Side-chain edits to a minibinder against Buchnera aphidicola CyaY

The target was the iron donor protein CyaY of Buchnera aphidicola, a bacterial member of the frataxin family. Its site consisted mainly of β-strands, bordered by a loop and a short stretch of helix.

Target sequence: MNILKFHKIVDELMFTIEDKLDNYCSNIDIDYEIQYHTMTITFYNKNKIIINRQESLKQIWLATKQNGYHFKYKKKEWICDKYKDNIWNILTNTFLIETNELIIFQKNI

Starting minibinder, 75 residues: NNEPPLTGEEQIRLEIRGAEIHPRLEAKVASGEASSAAEAAADLSDDERRALRAVLRLYGPSDDELVRSLQRLLQ

Here is the predicted structure of the unmutated complex.
């Protein structure tokens, strides 16, 4: 995977996440900001999710209060080798923990 | 040695900082400003060295000569 394709695939992921947050932020106290390659999501309880696109390794790095994750793009999925789980499940579970709301993150159609 | 374990967030932030440092060192070598990994890394602070070490561990075995040299230097 070349760098241009990496950024295109990551742009699609980030757009999906932002769209979900935009549709939900008006009804819950979640804030997010994007600074260059990093998105920071801040929950009402002040816990954060940090998502960083890492072009040199062609990975997405994600931090929650509890864990750090390194995702590689495999078979059209962002997979964390340590936990053998995809980024959508990590986001969905983290939001359930932090907000007590089931907000399903998933790839757009 | 006596440092508490890093949280997941602290580890990722450290790795991000290291990833920002690495291209600066590549540029120094590519331009000829530095002739070695040691010379490229000479001006890094202790905190910057710690961050670079963290990201270099994620590279693992590498065919890149600069990466290998930095891994040995900072190990």
């Amino acid at each position: 995977m070349n760098i241009l394709k990496f950024h295109k695939i990551v742009d699609e992921l980030m757009f999906t996440i932002e769209d979900k947050l935009d549709n939900y932020c008006s009804n819950i106290d979640i804030d997010y900001e994007i600074q260059y390659h990093t998105m920071t999501i801040t929950f009402y309880n002040k816990n954060k999710i940090i998502i960083n696109r890492q072009e040199s390794l062609k990975q997405i790095w994600l931090a929650t209060k509890q864990n750090g994750y390194h995702f590689k793009y495999k078979k059209k999925e962002w997979i964390c080798d340590k936990y053998k789980d995809n980024i959508w499940n990590i986001l969905t579970n983290t939001f359930l923990i932090e907000t007590n709301e089931l907000i399903i993150f998933q790839k757009n159609i | 040695n006596n440092e508490p374990p890093l949280t997941g967030e602290e580890q990722i932030r450290l790795e991000i900082r290291g990833a920002e440092i690495h291209p600066r060192l590549e540029a120094k070598v590519a331009s000829g400003e530095a002739s070695s990994a040691a010379e490229a890394a000479a001006d890094l602070s202790d905190d910057e060295r710690r961050a670079l070490r963290a990201v270099l561990r994620l590279y693992g075995p590498s065919d890149d000569e600069l990466v290998r040299s930095l891994q040995r230097l900072l190990q």

On the target, the strands presented Lys48, Ile50, Asn52, Trp61, Ala63, Gly68 and His70, the loop ran from Thr64 to Asn67, and the helix supplied Ser56 and Leu57. The starting binder met this surface with its first and third helices. All structures were computed, and every effect on binding was judged from a model's assessment of the interface, not measured. Each trial altered the best design up to that point, termed the working design, and was compared with it.

1. R13Y+L58R changed both contacting helices. Binder Arg13 had rested against target Ile50, and binder Leu58 against target Trp61 and His70. The pair was predicted to be severely damaging, and the binder could no longer be placed reliably. Replacing a leucine on an aromatic surface with a charged residue plausibly disrupted hydrophobic packing, but neither edit was tested alone.

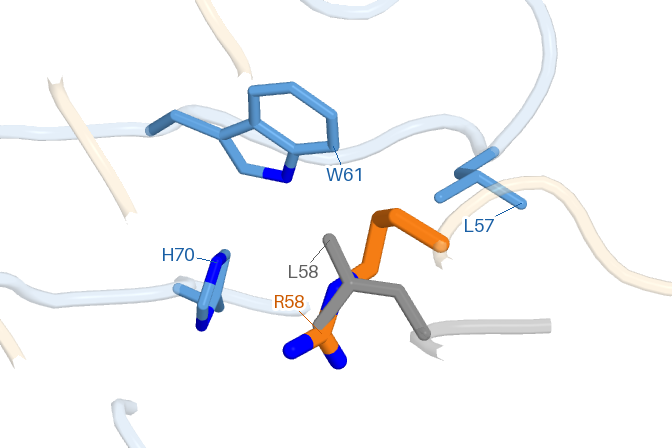
The L58R edit near target Leu57, Trp61 and His70, with the old side chain in gray, the new one in orange and target residues in blue. Here and below, any dashes link polar atoms that lie close in one sampled model; the text goes by what most predictions agree on, which may be fewer bonds.

2. I16E put a carboxylate in the first helix, where isoleucine had lain against target Asn52 and Trp61. It was predicted to be highly damaging. No credible binding arrangement emerged, probably because glutamate would have to shed water to cover the indole ring, with little in return.

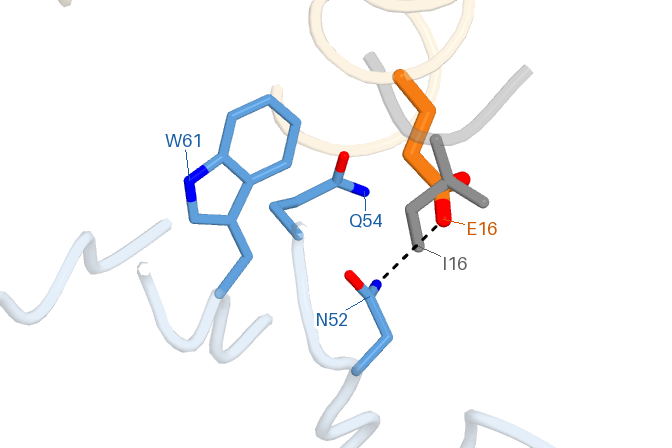
The I16E edit beside target Asn52, Gln54 and Trp61.

3. R13E reversed the charge of the binder residue lying on target Ile50. This edit was predicted to be damaging. Glu13 still met Ile50, and binder Glu9 gained a contact with target Ala63, so the contacts did not explain the decline.

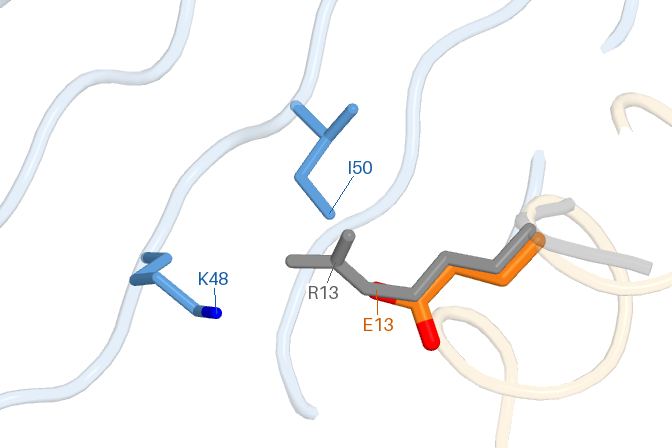
The R13E edit with target Lys48 and Ile50.

4. E15H replaced a first-helix glutamate that had leaned on target Trp61 and hydrogen-bonded to target His70. The prediction was that it would be strongly damaging, and the binder's position became uncertain. A likely reason was that histidine, shorter and mostly neutral, could not reproduce the carboxylate's pairing with His70.

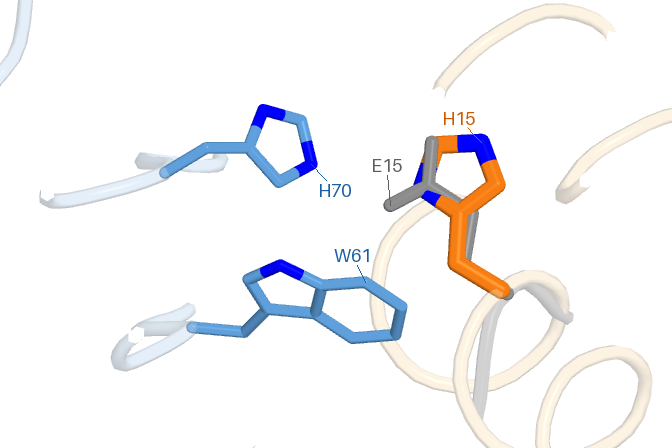
The E15H variant laid onto the earlier design's pose, with target Trp61 and His70.

5. R13V exchanged the arginine on target Ile50 for a small, branched hydrophobic residue. It was predicted to be tolerated, with no clear gain, and Arg13 stayed. Val13 only grazed Ile50, while binder Glu9 picked up target Ala63. Neither arginine's reach nor its positive charge therefore seemed essential here.

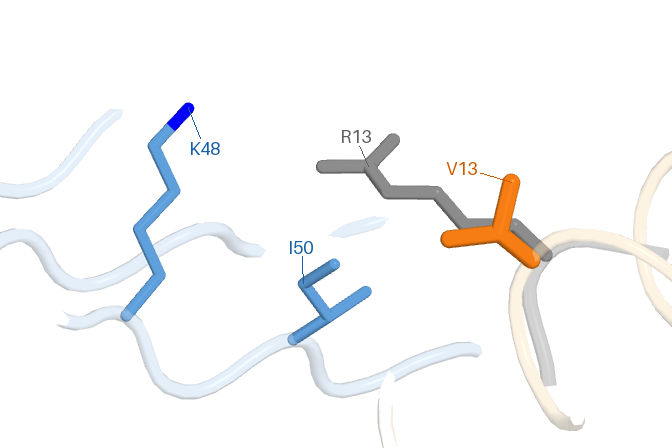
The R13V edit with target Lys48 and Ile50.

6. I12K introduced lysine where the binder's isoleucine had nestled among target Trp61, Ala63, Gly68 and His70. The substitution was predicted to be very damaging and yielded no dependable model of the complex. This largely nonpolar patch presumably suited a compact hydrocarbon and offered nothing to offset a buried charge.

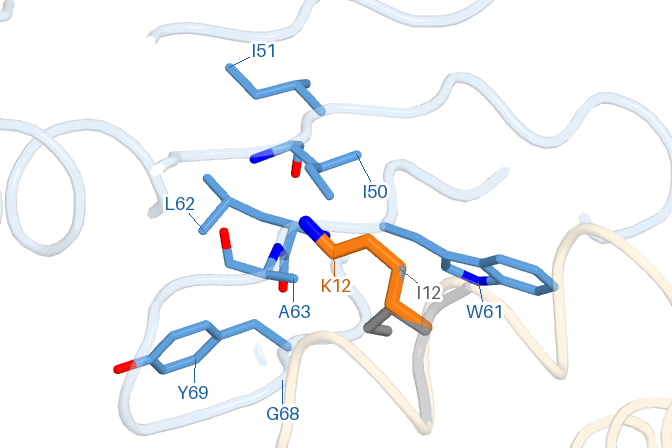
The I12K variant laid onto the earlier design's pose, with target residues including Ile50, Trp61, Ala63 and Gly68.

7. P61D altered a binder loop proline that had no consistent contact with the target. It was predicted to be advantageous and entered the working design. Asp61 made no lasting contact either, leaving the gain unexplained by the interface, although a change in the loop's flexibility or the binder's charge may have contributed.

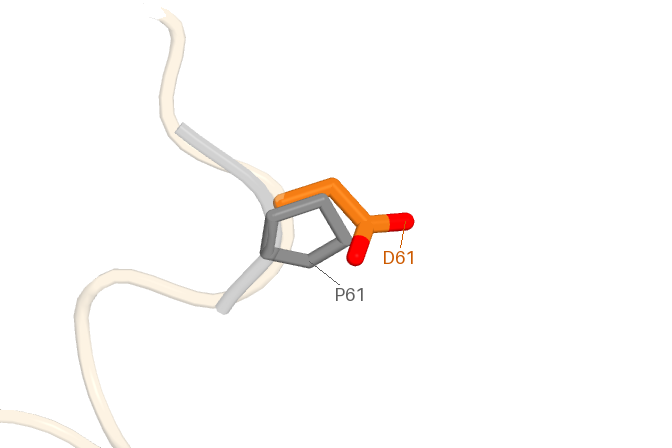
The P61D edit, with no target residue near enough to be drawn.

8. T7D placed an acid in the loop preceding the first helix, where threonine had brushed target Lys65. The edit was predicted to be tolerated but neutral, and was not retained. Asp7 remained at the fringe of Lys65, suggesting that an opposite charge added little without closer engagement.

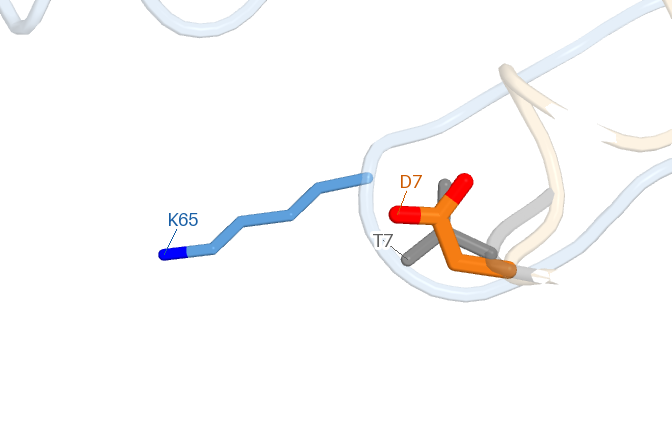
The T7D edit beside target Lys65.

9. E9Y installed an aromatic ring near the start of the first helix. Binder Glu9 had touched target Ile50 and shared a main-chain hydrogen bond with target Thr64. Predicted to be advantageous, the edit was carried forward. Tyr9 kept that bond, packed against target Lys48, Ala63, Thr64 and Lys65, and hydrogen-bonded to the backbones of Lys48 and Lys65. Binder Gly8 also gained a main-chain bond to Lys65, although binder Ile12 and Arg13 parted from target His70 and Ile50, respectively. Tyrosine appeared to bridge strand and loop by combining a broad ring with a polar tip.

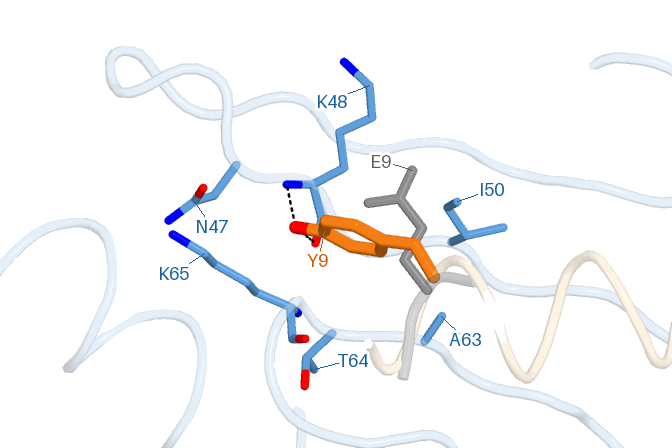
The E9Y edit among target Asn47, Lys48, Ile50, Ala63, Thr64 and Lys65.

10. Y9E+A19L restored glutamate in place of the tyrosine spanning target Lys48 and Lys65, and enlarged binder Ala19, which had sat against target Trp61. Together they were predicted to be severely damaging, with no trustworthy placement of the binder. Loss of the tyrosine's interactions probably contributed, but the part played by Leu19 could not be separated.

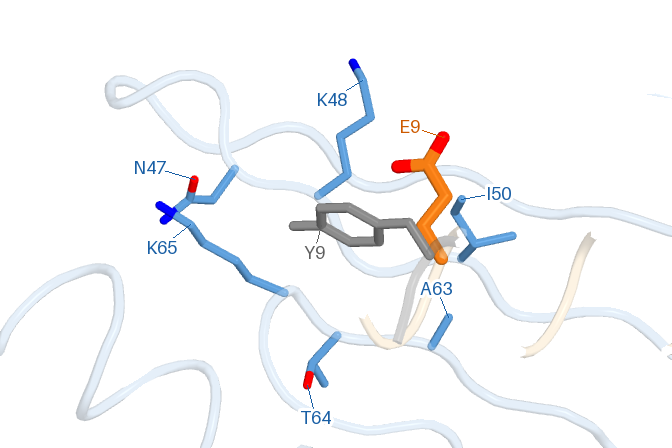
The Y9E edit with target Lys48, Ile50, Ala63, Thr64 and Lys65.

11. Y9S kept a hydroxyl but removed the ring that had lain against target Lys48, Ala63, Thr64 and Lys65. The predicted effect was strongly damaging. Ser9 bonded to the Thr64 backbone and touched target Asn67, while binder Gly8 lost its bond to Lys65. Binder Ile12 traded target Trp61 for His70, against which binder Glu15 no longer packed. A hydroxyl on so short a side chain apparently could not span the same gap.

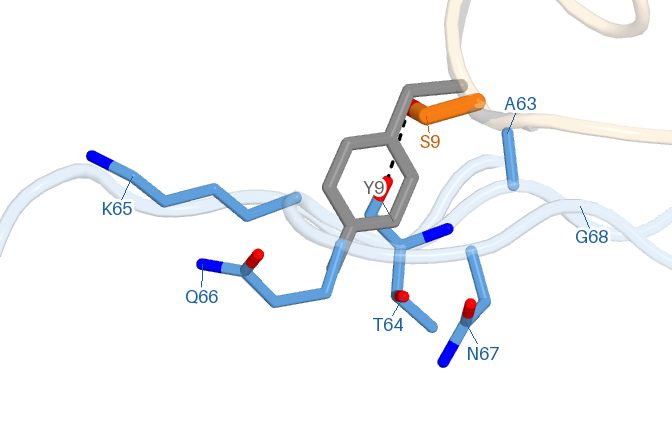
The Y9S edit, with the old binder laid onto the new pose, beside target Ala63 through Gly68.

12. L58I+Y59L altered the third helix, where Leu58 had contacted target Leu57, Trp61 and His70, and Tyr59 had rested on Leu57 and hydrogen-bonded to target Ser56. The combination was predicted to be tolerated, without benefit, so the working design was unchanged. Ile58 retained Trp61 and His70, and Leu59 retained Leu57 without the Ser56 bond. Elsewhere, binder Ile12 exchanged target Gly68 for Ile50, and binder Tyr9 lost its contact with target Ala63 and its bond to Lys65. Hydrophobic coverage seemed to matter more in this helix than exact side-chain shape.

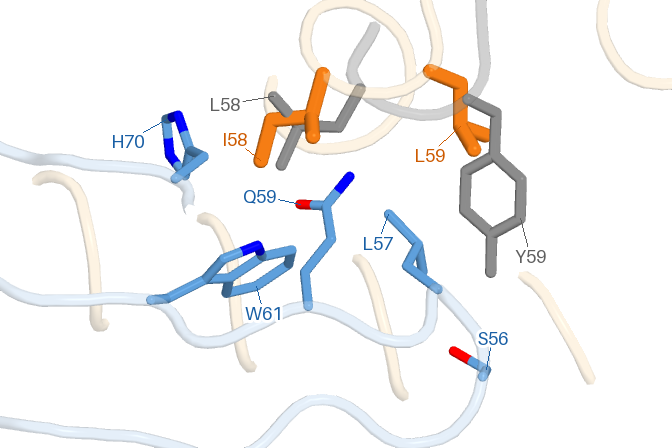
The L58I+Y59L edits with target Ser56, Leu57, Gln59, Trp61 and His70.

13. Y9L substituted an aliphatic side chain for the tyrosine bonded to the backbones of target Lys48 and Lys65. It was predicted to be damaging. Leu9 lay against target Ile50 and preserved the main-chain bond to Thr64, but the tyrosine's other hydrogen bonds disappeared, as did the one from binder Gly8 to Lys65. Binder Ile12 regained target His70. Nonpolar bulk seemingly supplied only part of what tyrosine had offered.

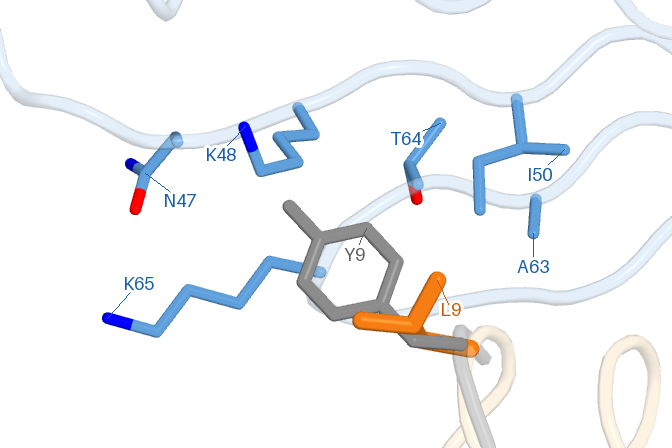
The Y9L edit near target Lys48, Ile50, Ala63, Thr64 and Lys65.

14. L6S+A19D made two binder positions polar: loop residue Leu6, which had no persistent target contact, and Ala19, which had adjoined target Trp61. The pair was predicted to be advantageous, and both joined the working design. Ser6 lightly touched target Lys65, while Asp19 hydrogen-bonded to target Ser56, which lost its bond to binder Tyr59. Binder Gly8 and Gln11 gained bonds to the backbones of target Thr64 and Gly68, respectively, and binder Tyr9 added target Ile50. The first helix may thus have become better secured at both ends, though neither edit could be credited individually.

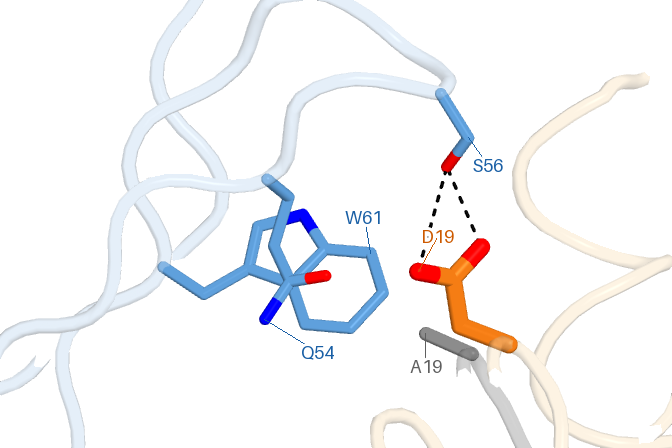
The A19D edit beside target Gln54, Ser56 and Trp61.

15. Y9G removed the side chain that now contacted target Lys48, Ile50, Ala63, Thor64 and Lys65. This was predicted to be highly damaging. The binder shifted, leaving Gly9 skimming the loop region, and binder Gly8 and Gln11 lost their bonds to the target backbone. New contacts from binder Ile12 to target His70, and from binder Arg13 to target Ile50 and Thr64, did not compensate. The tyrosine had probably helped hold its neighbours in register.

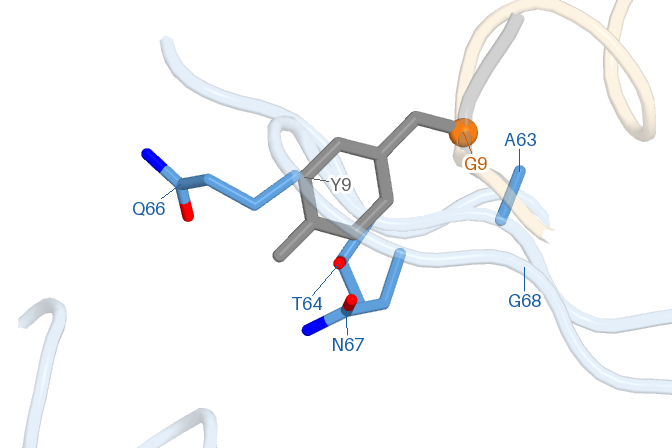
The Y9G edit, with the old binder laid onto the new pose, near target Ala63, Thr64, Gln66, Asn67 and Gly68.

16. Y9I placed a β-branched hydrocarbon where tyrosine had packed between strand and loop and bonded to target Lys48 and Lys65. The edit was predicted to be severely damaging. Ile9 still touched target Lys48, Ile50, Ala63 and Thr64, but kept only the main-chain hydrogen bond to Thr64. Binder Gln11 lost its bond to target Gly68, and binder Glu15 and Leu58 stopped packing against target His70 and Leu57, respectively. Packing alone thus appeared insufficient, although the contacts did not clearly explain why isoleucine cost more than leucine had in an earlier working design.

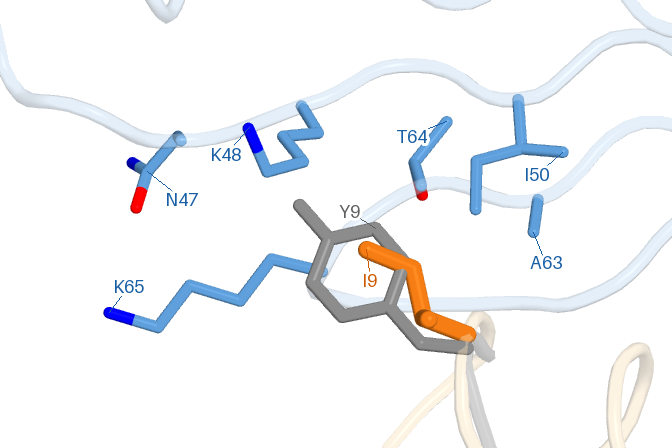
The Y9I edit among target Lys48, Ile50, Ala63, Thor64 and Lys65.

The best design overall carried L6S+E9Y+A19D+P61D. Relative to the start, this combination was predicted to be strongly advantageous, and its interface was modelled with confidence.

Final sequence: NNEPPSTGYEQIRLEIRGDEIHPRLEAKVASGEASSAAEAAADLSDDERRALRAVLRLYGDSDDELVRSLQRLLQ

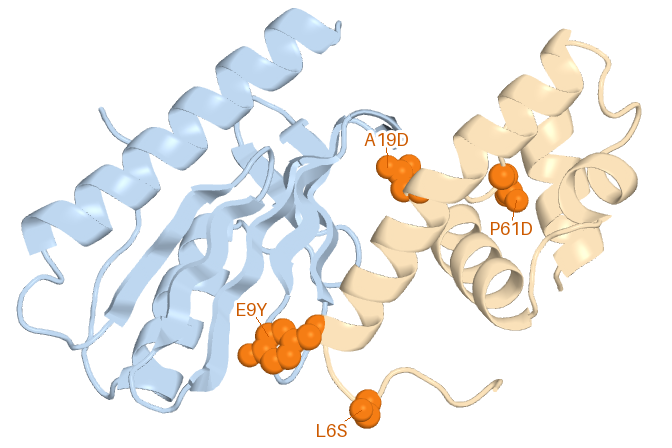
The whole final complex, with the target in pale blue, the binder in pale orange and side chains differing from the start as orange spheres.

Taken together, the predictions favored a hydrophobic centre over target Trp61, flanked by hydrogen bonds. Binder Ile12, Ile16, Val55 and Leu58 formed that centre, although Val55 was never varied, and Tyr59 covered target Leu57. Isoleucine and leucine were jointly tolerated at binder positions 58 and 59. Around the centre, the predictions favored glutamate at position 15 to pair with target His70, and tyrosine at position 9, whose reach and hydrogen bonding no tested alternative matched. Aspartate at position 19, facing target Ser56, was favored in combination with Ser6, as was Asp61 in a binder loop away from the interface. Binder positions 7 and 13 allowed some latitude. The changes to avoid, by the same predictions, were charges at positions 12 and 16, histidine at 15, glutamate at 13, smaller side chains at 9 and, less certainly, arginine at 58.